Sequential Replacements in a 63-Residue Minibinder Against a DUF3846 Domain-Containing Protein

The target was a DUF3846 domain-containing protein from Virgibacillus, possibly one domain of the full protein. The structures and the binding outcomes below were all computed; no laboratory affinity measurement supports them. Each mutant was compared with the working design, meaning the best design up to that point.

Target sequence: MEKTKTVRVLMVKFNLETKQFETEVIELENDLAYNLADYRKIIDCNMIDIVTLSEDVCIIIDDEGLLVSGNPVLEIKTEHGHKLQLAGTLIFAGNEQTDEGDELTSLETGKCLELLSNLKIRVIGVTN

Starting design: MEEIEKIVEEVEEEYGYELVGPPSLEIMRKIFREIIKRTGDEDEAMEIFLKLVNEFWFPFIPQ

Predicted structure:
């Protein structure tokens, strides 16, 4: 049995009832044998997509989040002016390039604070 | 929740700055270190820090 390692990630979502953003650091298992089931449970989706934010940070989302009725649509503006339009719950994780491909890694405390200080996020709509 | 609010108040009074608008990274690091001193646990400190973010700083994000 392969040993599964947990990683610390930053969850950001917009609560449509309170109309406030909510953030939480959570620990998830990187279990590729189950197609990252912990991530899919937190996001509440059948299939994830991984979006590059920077060299060492990525965002995990519902691959079909824009098709889910009643889902908040969030715009993230990066420091370099790029705009990402993502729906639903966002998970920010570290990304490490290895010989065998990219791996999701923990978002260390210092990187998490760096991200929070620079993150420009807003609600731009709600899916049908 | 009362304990978190007390820590927040003590941090605010000690550093003498407002929690209106996002602080710089340097100030965020100072606040986080002060919270760790009180909790003795980095994970608990991050939980408290994120409550500050949620309550005071994210509401400022432009629409």
């Amino acid at each position: 049995m392969e040993k599964t390692k947990t990683v610390r990630v930053l969850m950001v979502k917009f609560n449509l009832e309170t109309k406030q953003f909510e953030t939480e650091v959570i620990e998830l298992e990187n279990d590729l044998a189950y197609n990252l089931a912990d991530y899919r449970k937190i996001i509440d989706c059948n299939m994830i997509d991984i979006v590059t934010l920077s060299e060492d940070v990525c965002i995990i989302i519902d691959d079909e989040g824009l098709l889910v009725s009643g889902n908040p649509v969030l715009e993230i503006k990066t420091e370099h002016g790029h705009k990402l339009q993502l729906a639903g719950t966002l998970i920010f994780a570290g990304n490490e390039q290895t010989d065998e491909g990219d791996e999701l890694t923990s978002l260390e405390t210092g990187k998490c604070l760096e991200l929070l200080s620079n993150l420009k996020i807003r609600v731009i709509g709600v899916t049908n | 929740m009362e304990e978190i609010e007390k820590i927040v108040e003590e941090v605010e009074e000690e550093y003498g700055y407002e929690l209106v608008g996002p602080p710089s990274l340097e100030i965020m690091r100072k606040i986080f270190r002060e919270i760790i001193k009180r909790t003795g646990d980095e994970d608990e400190a991050m939980e408290i820090f994120l409550k500050l973010v949620n309550e005071f700083w994210f509401p400022f994000i432009p629409q």

The starting minibinder was modelled with helices 2 and 3 against one face of the target. From helix 2, L25, M28 and F32 packed along the target helix carrying T109, L113, L116 and S117. From helix 3, M46 and F49 packed on the same helix, while L50 lay over target strand residues L10, T23, E24 and V25. Polar contacts framed this core: E42 hydrogen-bonded to T109, D43 formed a salt bridge with R8 but lay near the like-charged E27 of the target, and N54 hydrogen-bonded to T23, including its backbone. In the C-terminal loop, F58 and I61 packed on F21.

Mutant 1. Three replacements were made together: R to Q at position 29 in helix 2, and M to A at 46 and V to I at 53 in helix 3. R29 had only grazed L113 and E114, M46 had packed on V25, T109 and C112, and V53 on L116. The binding call was a prediction of much weaker binding than the working design, which was retained. No reliable placement emerged for the new side chains. Alanine's small size probably left the space around M46 underfilled, though the three effects cannot be separated.

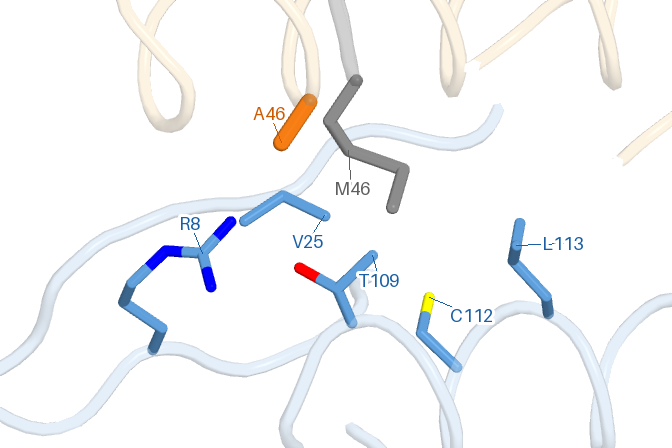
Replacement M46A, laid onto the earlier design's pose, with the old side chain in gray, the new one in orange and target residues R8, V25, T109, C112 and L113 in blue. In every panel, a dashed line is a polar contact in that particular model; only those that persist from model to model count as bonds in the text.

Mutant 2. The single replacement was I to L at position 61, in the C-terminal loop, where isoleucine had packed on F21, I121 and R122 of the target. With leucine in place, predicted binding stayed about level, and the working design was kept. L61 was modelled with only a slight contact to L119. The two side chains are alike in size and greasiness, which may be why the exchange cost so little.

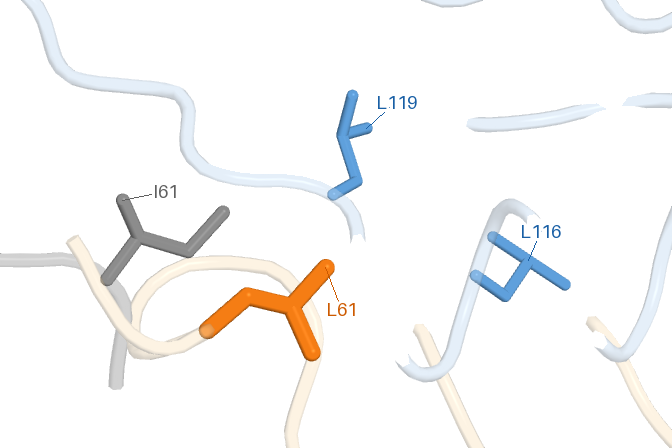
Replacement I61L, with the old binder laid onto the new pose and target residues L116 and L119 drawn.

Mutant 3. N was changed to Y at position 54 in helix 3. The asparagine had packed on E22 and T23 and hydrogen-bonded to both the side chain and the backbone of T23. With tyrosine, the binder's predicted hold on the target loosened greatly, so the working design stood. The model gave no trustworthy position for Y54. A likely reason is that the bulky ring could not replace the compact amide's hydrogen bonds.

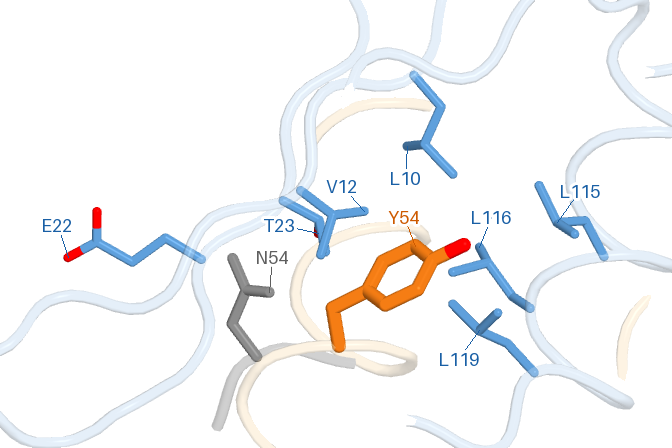
Replacement N54Y, laid onto the earlier design's pose, with target residues L10, V12, E22, T23, L115, L116 and L119 drawn.

Mutant 4. Two helix 2 replacements were combined: L to G at position 25, which had packed on L113, E114 and S117, and F to Y at position 32, which had packed on T109 and L113. The binding call was weakened relative to the working design, again a prediction, and neither change was carried forward. The new contacts could not be read with confidence. Glycine has no side chain to pack with, a probable part of the loss, but the pair was not separated.

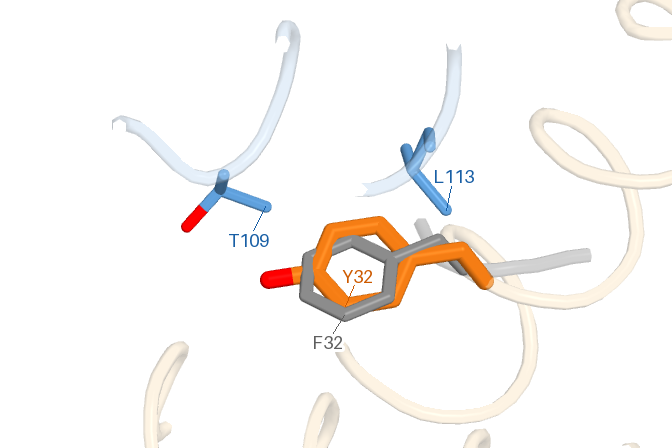
Replacement F32Y, with target residues T109 and L113 drawn.

Mutant 5. N to F at position 54 was joined with I to L at 61. N54 still supplied the hydrogen bonds to T23, and I61 its packing on F21, I121 and R122. Predicted binding fell, and the working design was retained. Neither new side chain was placed reliably. Because I61L alone had been nearly neutral, the drop probably came mostly from N54F: phenylalanine's side chain cannot hydrogen-bond as asparagine's did.

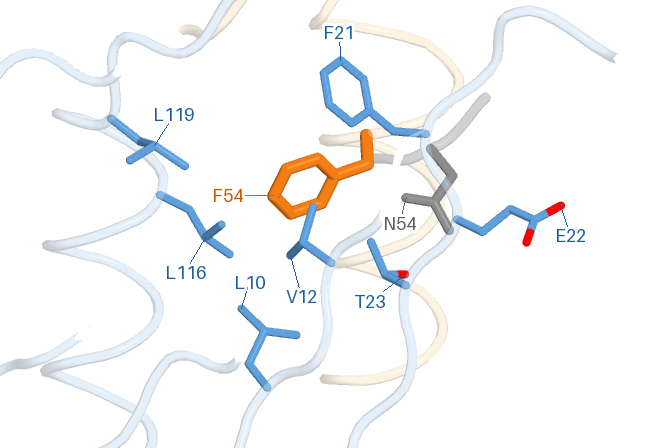
Replacement N54F, with target residues L10, V12, F21, E22, T23, L116 and L119 drawn.

Mutant 6. The replacements were F to E at position 32 in helix 2, previously packed on T109 and L113, and F to Y at 49 in helix 3, previously packed on L113 and L116. With both in place, the predicted hold on the target loosened greatly, and the working design remained. No dependable pose was available for the new contacts. Placing a negative charge against leucine is an expected penalty, although Y49 may have contributed.

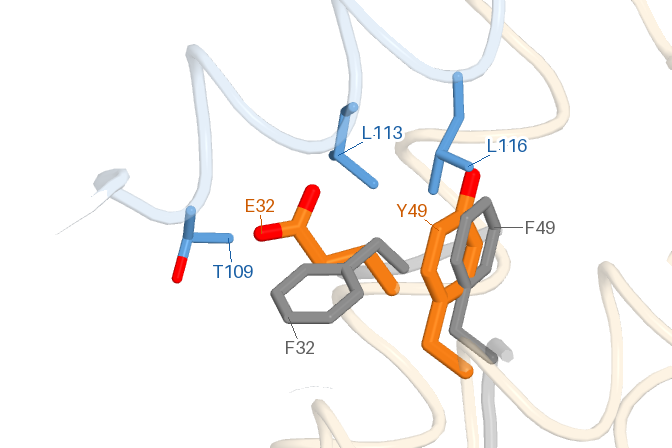
Replacements F32E and F49Y, laid onto the earlier design's pose, with target residues T109, L113 and L116 drawn.

Mutant 7. M was changed to R at position 28 in helix 2, where methionine had packed on L116 and S117, and Q to E at the C-terminal residue 63, which had no steady target contact. The binding call was a predicted weakening, and a large one; both changes were dropped. The modelled pose was too uncertain to show what R28 or E63 touched. Arginine's charge probably suited the leucine surface poorly, but the pair was tested only together.

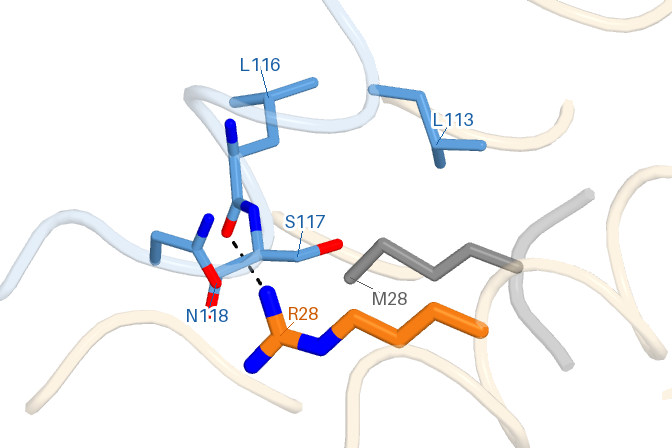
Replacement M28R, with target residues L113, L116, S117 and N118 drawn.

Mutant 8. Two helix 2 positions changed: M to Q at 28, which had packed on L116 and S117, and F to M at 32, which had packed on T109 and L113. Predicted binding fell, and the working design was kept. Q28 retained S117 but not L116, and M32 retained L113 but not T109. Elsewhere, M46 lost C112 and F58 lost T23, while I61 gained V123. Reduced packing by the polar glutamine and the non-aromatic methionine is a plausible joint cause.

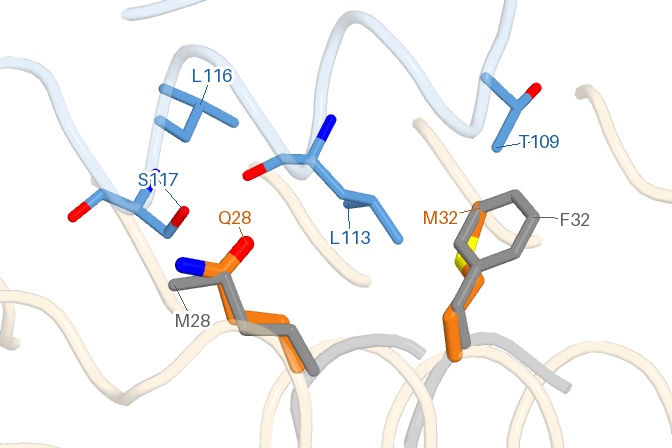
Replacements M28Q and F32M, with target residues T109, L113, L116 and S117 drawn.

Mutant 9. Three loop replacements came together: P to Q at position 22, between helices 1 and 2, and I to N at 61 and P to N at 62 near the C-terminus. P22 had made no steady contact, I61 had packed on F21, I121 and R122, and P62 had only grazed R122. With all three, the predicted hold tightened, and the mutant became the working design. Q22 hydrogen-bonded to K120 and to the backbone of L116, S117 and L119; N61 bonded to the backbone of F21. F60 gained packing on F21, T23 and I121, while L25, V53 and F58 each lost a contact. The new polar side chains probably helped by meeting exposed backbone, but no single replacement can be credited.

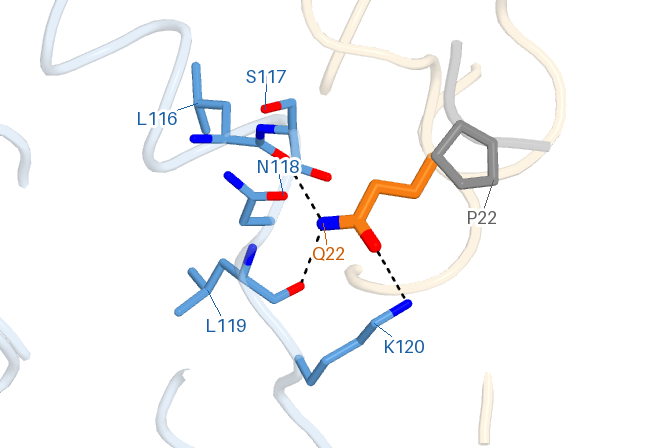
Replacement P22Q, with target residues L116, S117, N118, L119 and K120 drawn.

Mutant 10. I was changed to L at position 36 in helix 2, which had no steady target contact, and W to Q at 57 in the loop after helix 3, where tryptophan had packed on L116. The binding call was improved relative to the working design, as a prediction, and both changes were carried forward. L36 still made no steady contact. Q57 packed on Q20 and F21 and hydrogen-bonded to F21's backbone, a polar match that may explain the gain, though I36L was not tested apart.

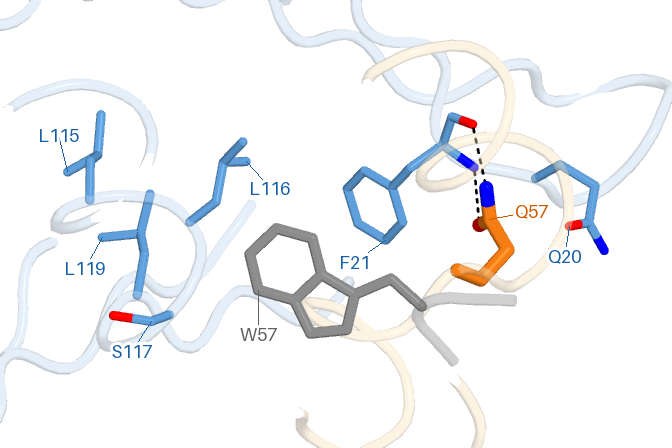
Replacement W57Q, with target residues Q20, F21, L115, L116, S117 and L119 drawn.

Mutant 11. L was replaced by Q at position 50 in helix 3, where leucine had packed on L10, T23, E24 and V25. Predicted binding fell sharply, and the working design was kept. Q50 gained a hydrogen bond to the backbone of V25 but no longer packed on L10 or T23. The salt bridge from R29 to E114 was also missing. The polar side chain probably cost more in greasy packing than its new bond returned.

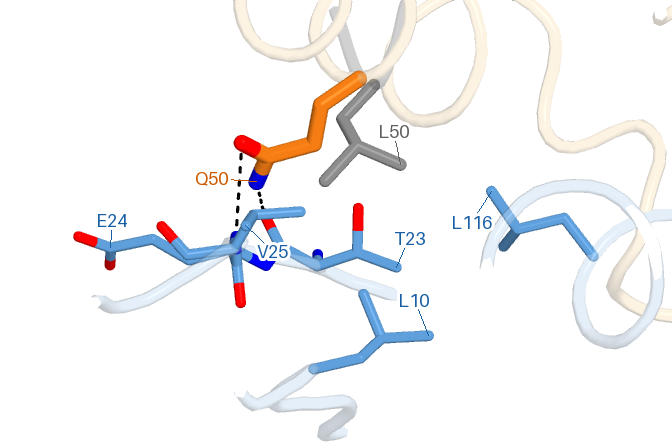
Replacement L50Q, with target residues L10, T23, E24, V25 and L116 drawn.

Mutant 12. The replacements were E to T at 42 and N to Y at 54, both in helix 3, and F to Y at 60 in the C-terminal loop. E42 had hydrogen-bonded to T109, N54 to T23 and its backbone, and F60 had packed on V12, F21, T23 and I121. With all three, the predicted hold loosened greatly, and none was adopted. T42 and Y54 kept only marginal contacts, while Y60 moved to a different group including E75, K77 and K120. Lost hydrogen bonds at 42 and 54 probably contributed, in unknown shares.

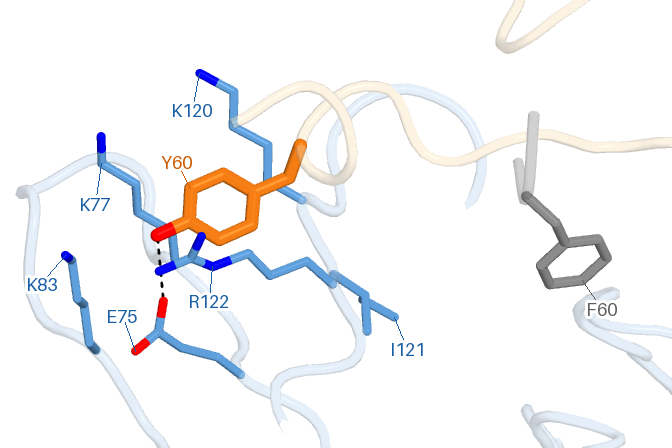
Replacement F60Y, with the old binder laid onto the new pose and target residues E75, K77, K83, K120, I121 and R122 drawn.

Mutant 13. V was changed to Y at position 53 in helix 3, where valine had lightly touched T23 and L116, and Q to H at 57 in the following loop, where glutamine had packed on Q20 and F21 and bonded to F21's backbone. The binding call was a predicted weakening, and the working design stood. Y53 gained packing and a backbone-directed hydrogen bond at L116, but H57 had no steady contact. Losing Q57's bond may have outweighed Y53's gain.

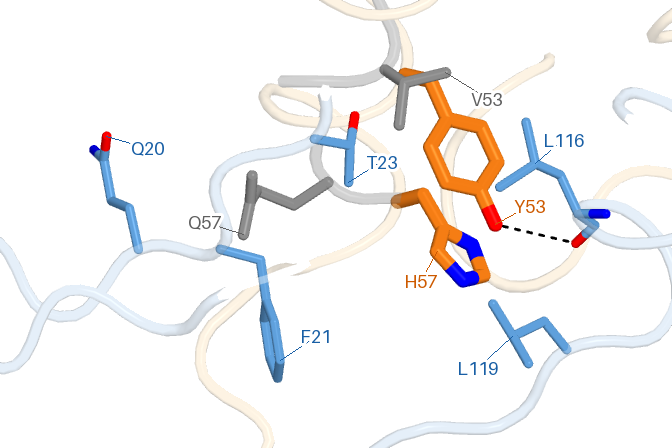
Replacements V53Y and Q57H, with target residues Q20, F21, T23, L116 and L119 drawn.

Mutant 14. M was replaced by N at position 46 in helix 3, where methionine had packed on T109, C112 and L113. Predicted binding fell by a large margin, and the change was discarded. N46 packed on and hydrogen-bonded to T109, but lost C112 and L113, and the whole pose shifted. The shorter, polar side chain probably could not fill methionine's place.

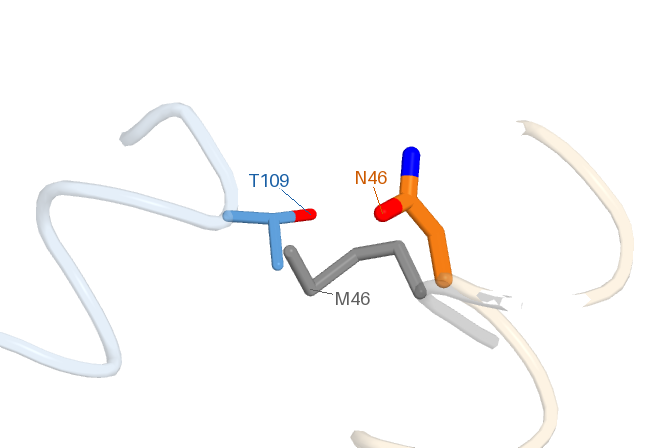
Replacement M46N, with the old binder laid onto the new pose and target residue T109 drawn.

Mutant 15. The replacements were F to H at 32 in helix 2, L to M at 50 in helix 3 and Q to Y at 57 in the loop. F32 had packed on T109 and L113, L50 on L10, T23, E24 and V25, and Q57 had bonded to F21's backbone. With all three, the predicted hold loosened greatly, and the working design remained. H32 kept its contacts, M50 lost L10 and E24, and Y57 had no steady contact. The missing Q57 bond is one likely factor among several.

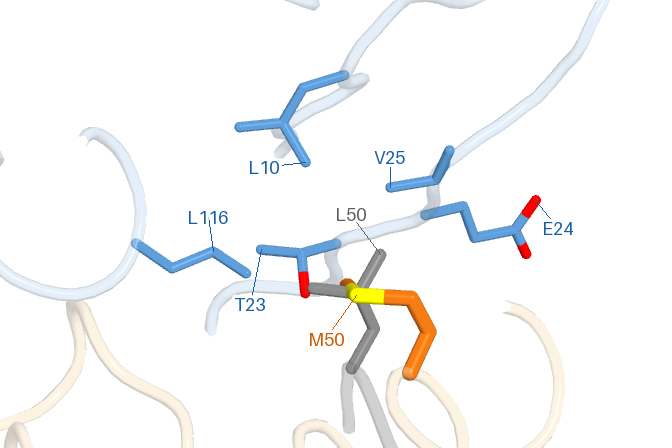
Replacement L50M, with target residues L10, T23, E24, V25 and L116 drawn.

Mutant 16. V was changed to R at position 20, near the end of helix 1, where valine had no steady target contact. The binding call was improved relative to the working design, again as a prediction, and R20 was carried forward. Arginine made no steady contact either, so the interface does not explain the gain.

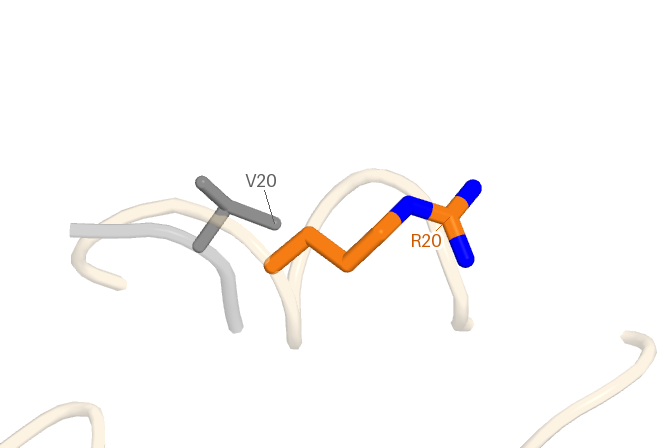
Replacement V20R, with no target residue close enough to be drawn.

Mutant 17. Two helix 3 replacements were paired: F to Y at 49, which had packed on L113 and L116, and N to H at 54, which had packed on E22 and hydrogen-bonded to T23. Predicted binding fell steeply, and the working design was kept. Y49 kept L113 but lost L116, and H54 only brushed Q20, F21 and E22. The lost T23 bonds are a probable contributor, though the pair was not separated.

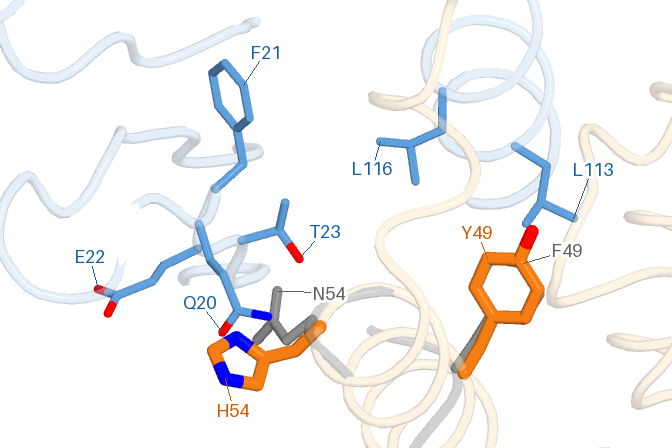
Replacements F49Y and N54H, with target residues Q20, F21, E22, T23, L113 and L116 drawn.

Mutant 18. S was replaced by P at position 24, in the loop just before helix 2, where serine had lightly touched S117. With proline, the predicted hold loosened greatly, and the replacement was rejected. P24 touched S117 just as lightly, and Q22 even gained contacts with L116 and S117. The contacts therefore leave the loss unexplained; proline's rigidity may have disturbed the loop.

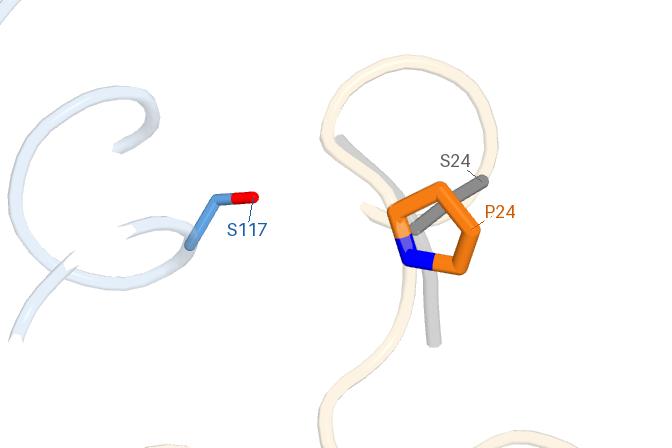
Replacement S24P, with target residue S117 drawn.

The best design overall was therefore mutant 16, which carried V20R, P22Q, I36L, W57Q, I61N and P62N. Its binding was predicted to be far better than that of the starting design, with a confidently modelled interface.

Final design: MEEIEKIVEEVEEEYGYELRGQPSLEIMRKIFREILKRTGDEDEAMEIFLKLVNEFQFPFNNQ

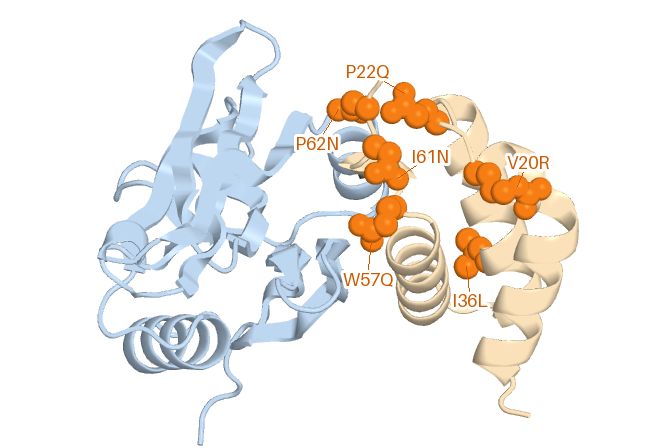
The whole final complex, with the target in pale blue, the binder in pale orange and the side chains that differ from the start shown as orange spheres.

What the predictions favored was a greasy core with polar contacts at its edges. The target helix from T109 to S117 called for nonpolar side chains at binder positions 25, 28, 32, 46 and 49. Asparagine at 46 failed alone; losses at the other four came only in combinations, so their individual costs remain uncertain. Leucine at 50 suited the strand surface around L10 and V25, and glutamine there was costly by itself.

Beside that core, asparagine at 54 was favored for its hydrogen bonds to T23: tyrosine was poor alone, and phenylalanine and histidine appeared only in weaker mutants. E42 and D43 answered T109 and R8, although D43 was never varied and E42 only alongside other changes. In the loops, glutamine at 22 and 57 and asparagine at 61 accompanied predicted gains, consistent with side chains that reach target backbone, but each arrived with other replacements. Proline at 24 was best avoided. Arginine at 20 was favored without touching the target, a reminder that contacts alone did not account for every prediction.